The binding site on bacterial zeta toxin posed a problem of mixed chemistry. Aromatic and aliphatic side chains lay among serines, asparagines and backbone groups, so a binder had to cover nonpolar surface without stranding polar atoms. All structures and binding outcomes described here were predicted by computer, and none was measured in a laboratory.

Target sequence: MDGEFIRLEAKRYARSNRKNYVKKFILDESISENPIAIFMGGSPGAGKTETSKGFIDHSLRSGVVISRIDPDEIRNTLPGYTGDNSSLFQHASSLAASNLILHCIKHKNNFLFDSTLSNYESIRNDILKCIDNGFSLVIIYVHQDPIMSYKFTKERRELDRRHITKEVFINSLFKSLESVKKLHVEFNSNISFFVIHKDILKDSAKPYFGFDKIDRYIRIEYSKDELRKVLD

Starting nanobody sequence: EVQLVESGGGLVQPGGSLRLSCVGSGRIPRTYIMGWYRQAPGQEPEFLARILFVSLIDYADSVKGRFTISRDLAKSTVYLQMDYLKPEDTAVYYCNAYNQATGEEAWGQGTQVTVSS

A model of the two together, with the target as the first chain:
């Protein structure tokens, strides 16, 4: 099967199944007169999925239903996906996620977007639409040591049907940090920023509020070249 | 301007429980960080717990596992459930609202909690 053909068919499927994805992933109970949008940030393997599910579960216990949008879960539904060919499905899963976000903005669903924030321009456009539609906005950035995060992405490949190369990981890590810093400069008055500093060696997850401390808690201690040398 | 009123304080025996409430005037924006602090006579105020939205929560180590903060957005109310109270928990308890964007704070008048045999 030609890779270009698979890529185009995945995009066509995502576009043609828009209503099915809404039915599958968006909860009617998340519709709110005062909607909230949560955008996750951080490297692949940092623990964003565990954090986002914990946040949603705790919110539900407080009577607030939040729909979770995860491009990785969407990717698993796309015909022809095997894990090893994940790069062929990036655009299709992003398109489906974007359509779900637009649906939530239009219908005022509380939603959480579980991604790395590595695509600054796309996230910025979504944030602007949320502001225009009266959404409260939160960014949750999950920090983990990059070496541990990359190790977790490799260990999860067999279990989660997701392949991430070293270069994709490094680029996502740095773009996620760059994006959240740019969003802070532009939207500090519109977005509440929350940082969770995970330390797997201490089995801890420490929360920090606001960006005036972001450089202390989400700083990457390595250059890209240093990471290329130390990541297995 | 946000105005905060605490209630629920009182006298309780060691090992007992109390639930503090903090009601805000009008609708407190969802993005305000709400918190609880306490101050014993002659001491600096001590941070206890804070909450953003309804589920982003931070506790001081001294109360973790014994105190629970929660927030009802519809009622503009923040709660502090205090369990297994000890004499050293005796203090005036204050509710705080913090605007992350401006750094501005609002404080309630405080409610007395006394833990004594």
């Amino acid at each position: 099967m030609d890779g270009e053909f698979i890529r185009l068919e995945a995009k066509r499927y995502a576009r043609s199944n828009r209503k099915n994805y809404v039915k599958k992933f968006i909860l009617d109970e998340s519709i709110s007169e005062n909607p909230i949008a949560i955008f996750m940030g951080g490297s692949p393997g940092a623990g964003k999925t565990e954090t986002s599910k914990g946040f949603i579960d705790h919110s539900l216990r407080s009577g607030v239903v939040i729909s979770r949008i995860d491009p990785d879960e969407i990717r698993n539904t796309l015909p022809g996906y095997t894990g090893d060919n994940s790069s062929l499905f990036q655009h299709a899963s992003s398109l489906a996620a974007s359509n779900l976000i637009l649906h939530c903005i239009k219908h005022k669903n509380n939603f959480l977007f579980d991604s790395t924030l590595s695509n600054y321009e796309s996230i910025r456009n979504d944030i602007l639409k949320c502001i225009d539609n009266g959404f409260s906005l939160v960014i949750i950035y999950v920090h983990q040591d990059p070496i541990m995060s990359y190790k977790f992405t490799k260990e999860r490949r067999e279990l989660d049907r997701r392949h991430i190369t070293k270069e994709v990981f490094i680029n996502s890590l740095f773009k996620s940090l760059e994006s959240v810093k740019k969003l802070h400069v532009e939207f500090n008055s519109n977005i509440s920023f929350f940082v969770i500093h995970k330390d797997i060696l201490k089995d801890s997850a420490k929360p920090y509020f606001g960006f005036d401390k972001i450089d202390r808690y989400i700083r990457i201690e390595y250059s890209k070249d240093e990471l290329r040398k130390v990541l297995d | 301007e946000v105005q905060l009123v605490e209630s629920g304080g009182g006298l309780v025996q060691p090992g007992g429980s109390l639930r503090l409430s903090c009601v805000g005037s009008g609708r407190i924006p969802r993005t305000y960080i709400m918190g609880w602090y306490r101050q014993a006579p002659g001491q600096e105020p001590e941070f206890l717990a804070r909450i953003l939205f309804v589920s982003l929560i931070d506790y001081a180590d001294s109360v973790k596992g014994r105190f629970t903060i929660s927030r009802d957005l519809a009622k503009s109310t923040v709660y502090l459930q205090m369990d297994y109270l000890k004499p050293e928990d005796t203090a005036v308890y204050y509710c705080n609202a913090y605007n992350q964007a401006t750094g501005e704070e609002a404080w309630g008048q405080g409610t007395q909690v006394t833990v004594s045999s």

Residues were numbered sequentially along each chain, without an antibody numbering scheme. Each candidate carried replacements in the nanobody and was compared with the baseline, the best design up to that point.

L52→D replaced a CDR2 leucine that rested against target S192 and F209. The candidate was predicted to bind far more loosely than the baseline. No reliable pose emerged, possibly because a carboxylate is costly to bury beside an aromatic ring.

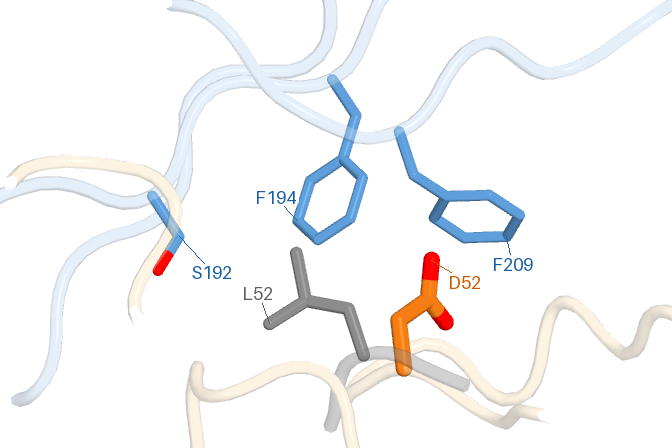
L52→D near target S192, F194 and F209, with the old side chain gray, the new one orange and target residues blue. Only one of the repeated predictions is pictured each time, with dashes for its possible hydrogen bonds; only those that persist from model to model count as bonds in the text.

L56→T altered a CDR2 leucine lying against target F55, I140 and F194. Following this replacement, predicted binding was greatly reduced. The binder could not be placed with confidence, suggesting that threonine was too short and polar for this hydrophobic cluster.

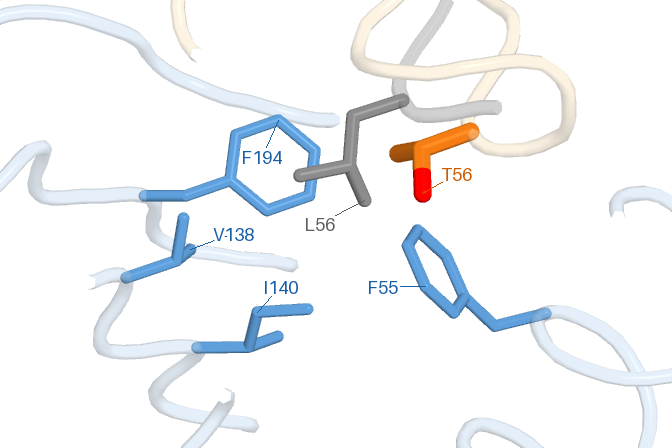
L56→T with target F55, V138, I140 and F194.

R30→M and F53→L came together. In CDR1, R30 had touched target N34 and S136, hydrogen bonding to the N34 backbone, while F53 in CDR2 had met target I36, F55 and V64. Under these replacements, modelled binding was better, and both were kept. The pose shifted: M30 took over target I36 and V64, and L53 reached F55, V138, I140 and F194. Fuller nonpolar coverage may have outweighed the lost hydrogen bonds, though neither replacement could be credited alone.

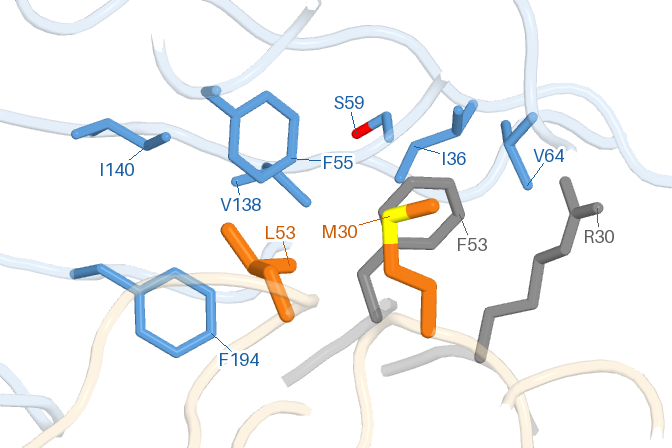
F53→L and R30→M with target I36, F55, V64, V138, I140 and F194.

R27→F removed a CDR1 hydrogen bond to target N34, and L53→Y changed the newly placed leucine. This variant, modelled with the target, was seemingly a much weaker binder. The pose moved again, with F27 making no lasting contact and Y53 lying on target I36 and V64. Leaving the patch around target F194 probably hurt, although the two effects were not separated.

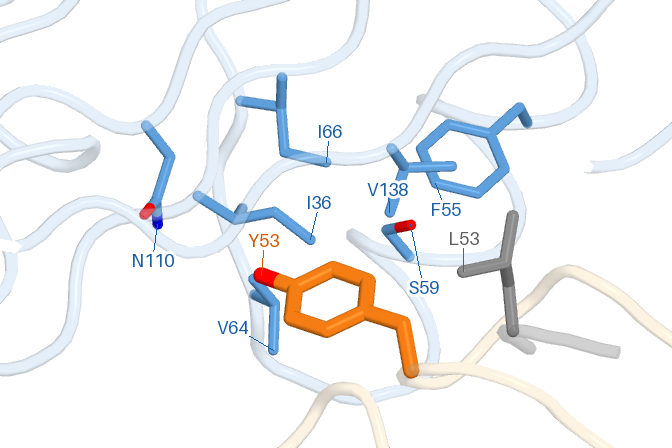
L53→Y with target I36, F55, V64 and V138.

D58→P replaced a CDR2 aspartate that only grazed target K206 and P207. In this variant, the predicted interaction was weakened. Proline found no stable contact, and it may have strained the backbone or forfeited an attraction to the lysine.

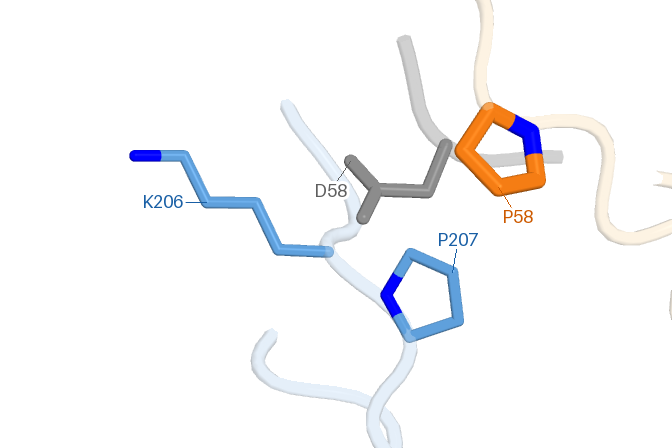
D58→P with target K206 and P207.

L52→F and S55→M changed CDR2 residues that touched target F194 and F209, and target H58, respectively. The computed result was a gain over the baseline, and both were carried forward. F52 added target V138 to its contacts, M55 lay against target G54 and F55, and the backbone of framework residue L73 hydrogen bonded to target S62. The larger nonpolar side chains plausibly filled the interface better.

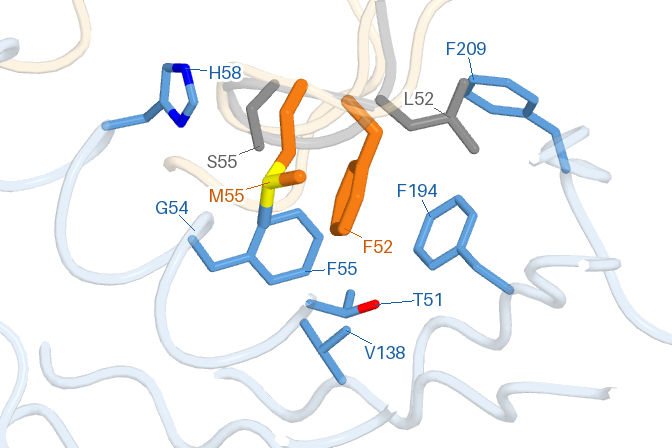
L52→F and S55→M with target G54, F55, H58, V138, F194 and F209.

F52→Y added a hydroxyl to the ring that contacted target V138, F194 and F209. The prediction pointed to far looser binding. Y52 kept the aromatic partners but lost V138, and the hydroxyl probably fitted poorly in these nonpolar surroundings.

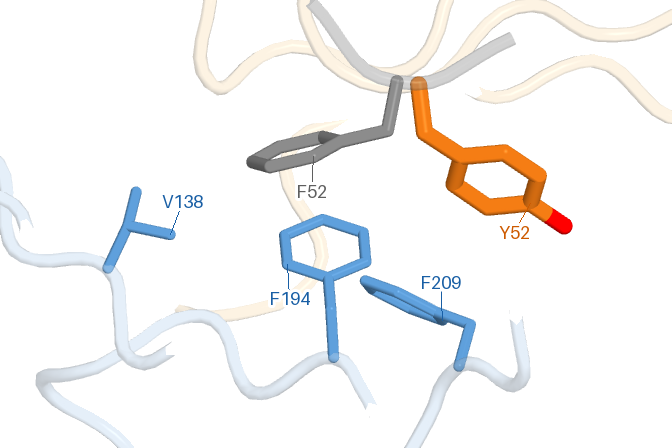
F52→Y with target V138, F194 and F209.

I33→L changed a CDR1 residue on target F194 and F209, while V54→W enlarged a CDR2 residue beside target H58. Following the pair, modelled binding was sharply reduced. L33 lost target F194. W54 spread across target F55, H58, S59, V64 and I66 and hydrogen bonded to the F55 backbone, but binder L73 lost its hold on S62 and V64. The indole may have gained its contacts by displacing the framework.

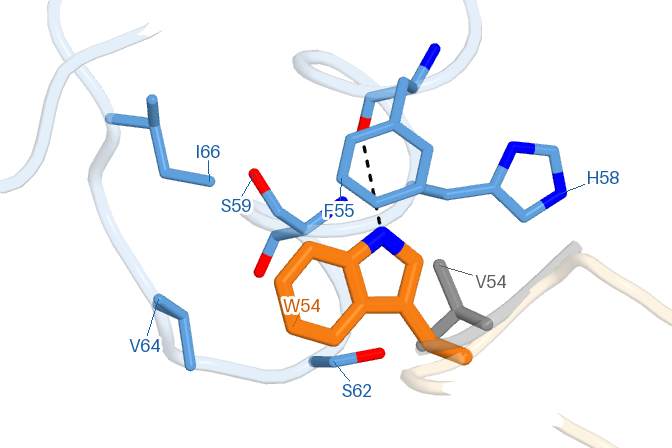
V54→W with target F55, H58, S59, S62, V64 and I66.

R50→Y replaced a CDR2 arginine lying on target F209. Under this replacement, predicted binding was much worse. Y50 retained that contact and hydrogen bonded to the backbone of target P207, but binder F52 lost F209 and binder A74 lost its backbone bond to target S62. The rigid ring may have unsettled the surrounding fit.

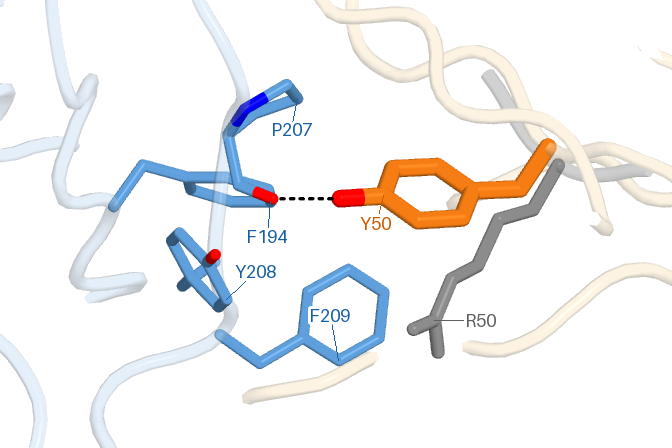
R50→Y with target F194, P207, Y208 and F209.

T31→Y and V54→P altered a CDR1 threonine that brushed target I36, S136, V138 and S192, and the valine beside target H58. In the model, this variant appeared to be a far weaker binder. Y31 touched only target S136 and P54 kept H58, while the bond from binder L73 to target S62 disappeared. Tyrosine's bulk or proline's backbone constraint could have been responsible.

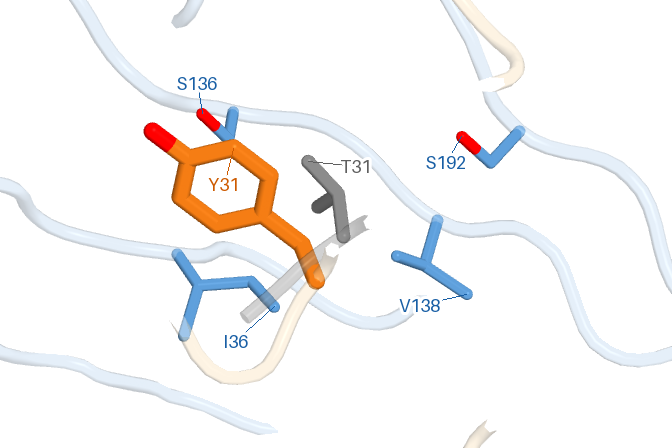
T31→Y with target I36, S136, V138 and S192.

Q100→N shortened a CDR3 side chain that touched target S192 and hydrogen bonded to the backbone of target F193. The computed interaction was strengthened, and the candidate became the baseline. N100 preserved those contacts and added a hydrogen bond to S192, suggesting that the shorter amide was better placed along this strand.

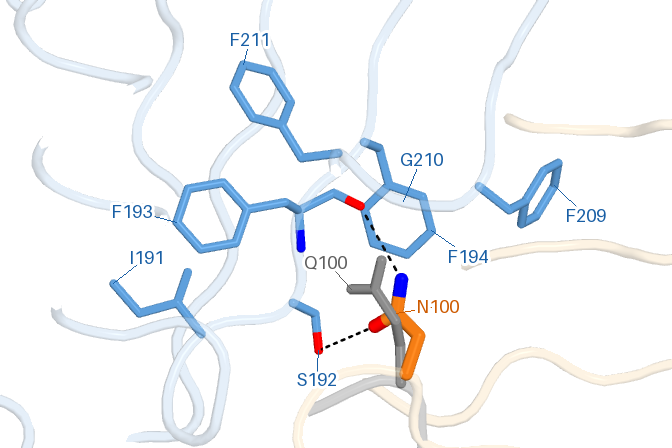
Q100→N with target I191, S192, F193 and F194.

F52→W enlarged the ring then on target V138 and F194, and N100→S removed the amide bonded to target S192 and F193. The predicted result was a large loss relative to the baseline. W52 additionally reached target I140, but S100 kept only the S192 bond, and binder L73 again lost its bond to target S62. Crowding, the missing amide or both may have contributed.

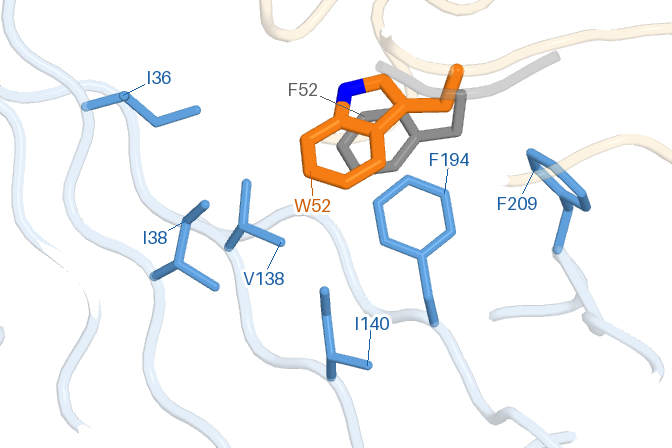
F52→W with target V138, I140, F194 and F209.

F52→P replaced the same phenylalanine on target V138 and F194. The candidate was expected to bind far more loosely. P52 touched target F194 and F209 but not V138, and neighbouring contacts rearranged. Proline probably left space unfilled and constrained CDR2.

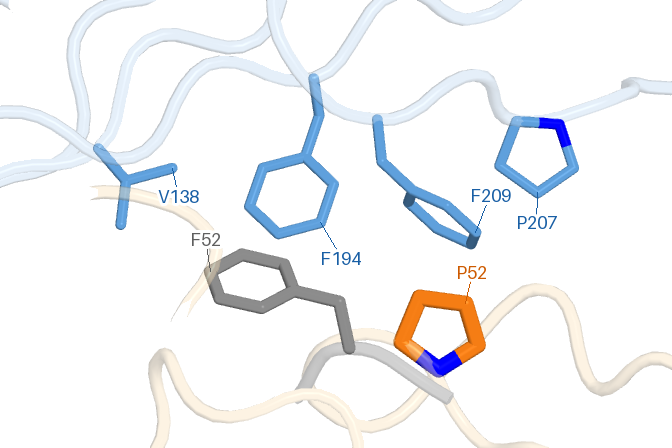
F52→P with target V138, F194, P207 and F209.

L53→I reshaped a leucine against target F55, and A101→Y enlarged a CDR3 alanine on target I191. Following these replacements, predicted binding fell steeply. I53 kept its contact, while Y101 covered target S189 through S192 and hydrogen bonded to the L137 backbone. Binder T31 and D58 lost contacts, but the contacts alone did not explain so large a decline.

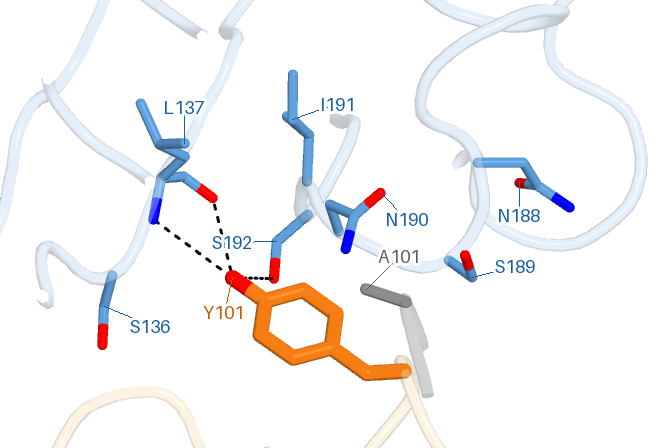
A101→Y with target L137, S189, N190, I191 and S192.

T31→I changed the threonine now on target I36 and S136, and M55→W changed the methionine on target F55. Under this pair, computed binding was better, and both were retained. I31 lay against target S136 and S192. W55 reached target I38, F55, I66 and I140 and hydrogen bonded to S59 and the F55 backbone. An indole, broadly nonpolar but bearing an NH group, plausibly suited this mixed pocket, although its contribution was not isolated.

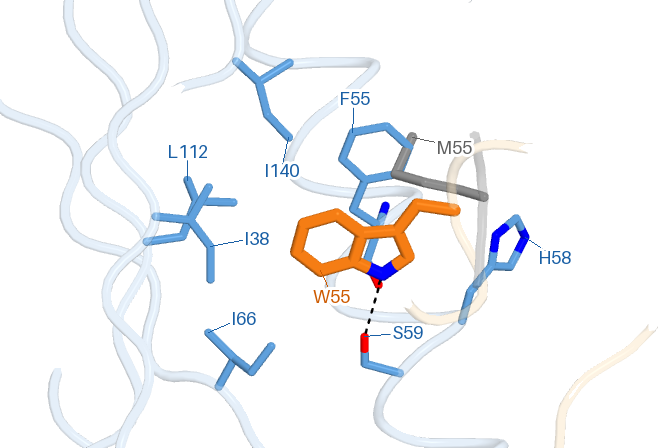
M55→W with target I38, F55, S59, I66 and I140.

M30→R and F52→L restored starting residues in place of those on target I36 and V64, and target V138 and F194, respectively. The modelled variant was seemingly a much weaker binder. R30 hydrogen bonded to target S32 but lost V64, L52 lost V138, and the framework bonds to target S62 vanished. A new salt bridge from binder D58 to target K206 apparently could not offset these losses.

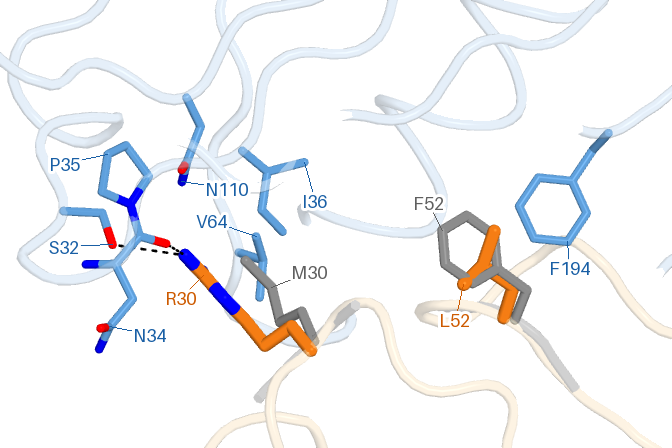
M30→R and F52→L with target S32, I36, V64 and F194.

The best design overall combined R30→M, T31→I, L52→F, F53→L, S55→W and Q100→N. It was predicted to bind far better than the starting nanobody, and its interface was modelled with confidence.

Final sequence: EVQLVESGGGLVQPGGSLRLSCVGSGRIPMIYIMGWYRQAPGQEPEFLARIFLVWLIDYADSVKGRFTISRDLAKSTVYLQMDYLKPEDTAVYYCNAYNNATGEEAWGQGTQVTVSS

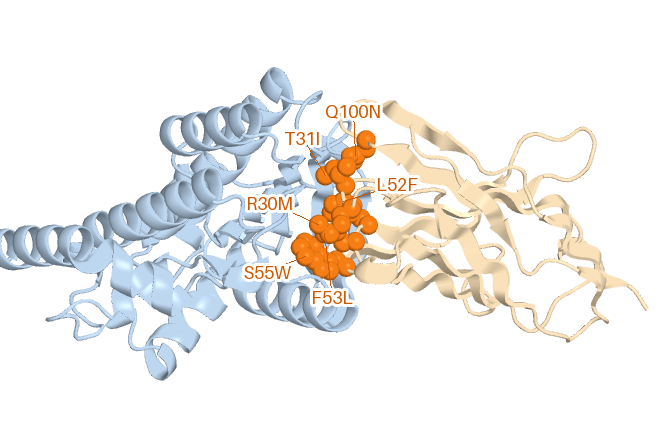
The whole final complex, with the target pale blue, the binder pale orange and the side chains that differ from the start as orange spheres.

The predictions favored a hydrophobic core built on CDR2: phenylalanine at binder position 52 against target V138 and F194, tryptophan at 55 among target I38, F55, I66 and I140, and leucine at 56 against target F55 and F194. Binder M30 covered target I36 and V64, while binder I33 and R50 lay on target F209. The favored polar contacts were those from binder N100 to target S192 and F193, and from the backbone of binder L73 and A74 to target S62. Evidence for M30, I31, L53 and W55 came from paired replacements, and L53 made no steady contact in the final model.

The predictions argued against charge or a hydroxyl at binder position 52, a small polar residue at 56, tyrosine at 50, and proline at 52 or 58. Large aromatics at 31, 53, 54 and 101 also fared poorly, though only in pairs. Added contacts did not ensure better predicted binding, which seemed to depend on filling the nonpolar patches while leaving the neighbouring hydrogen bonds in place.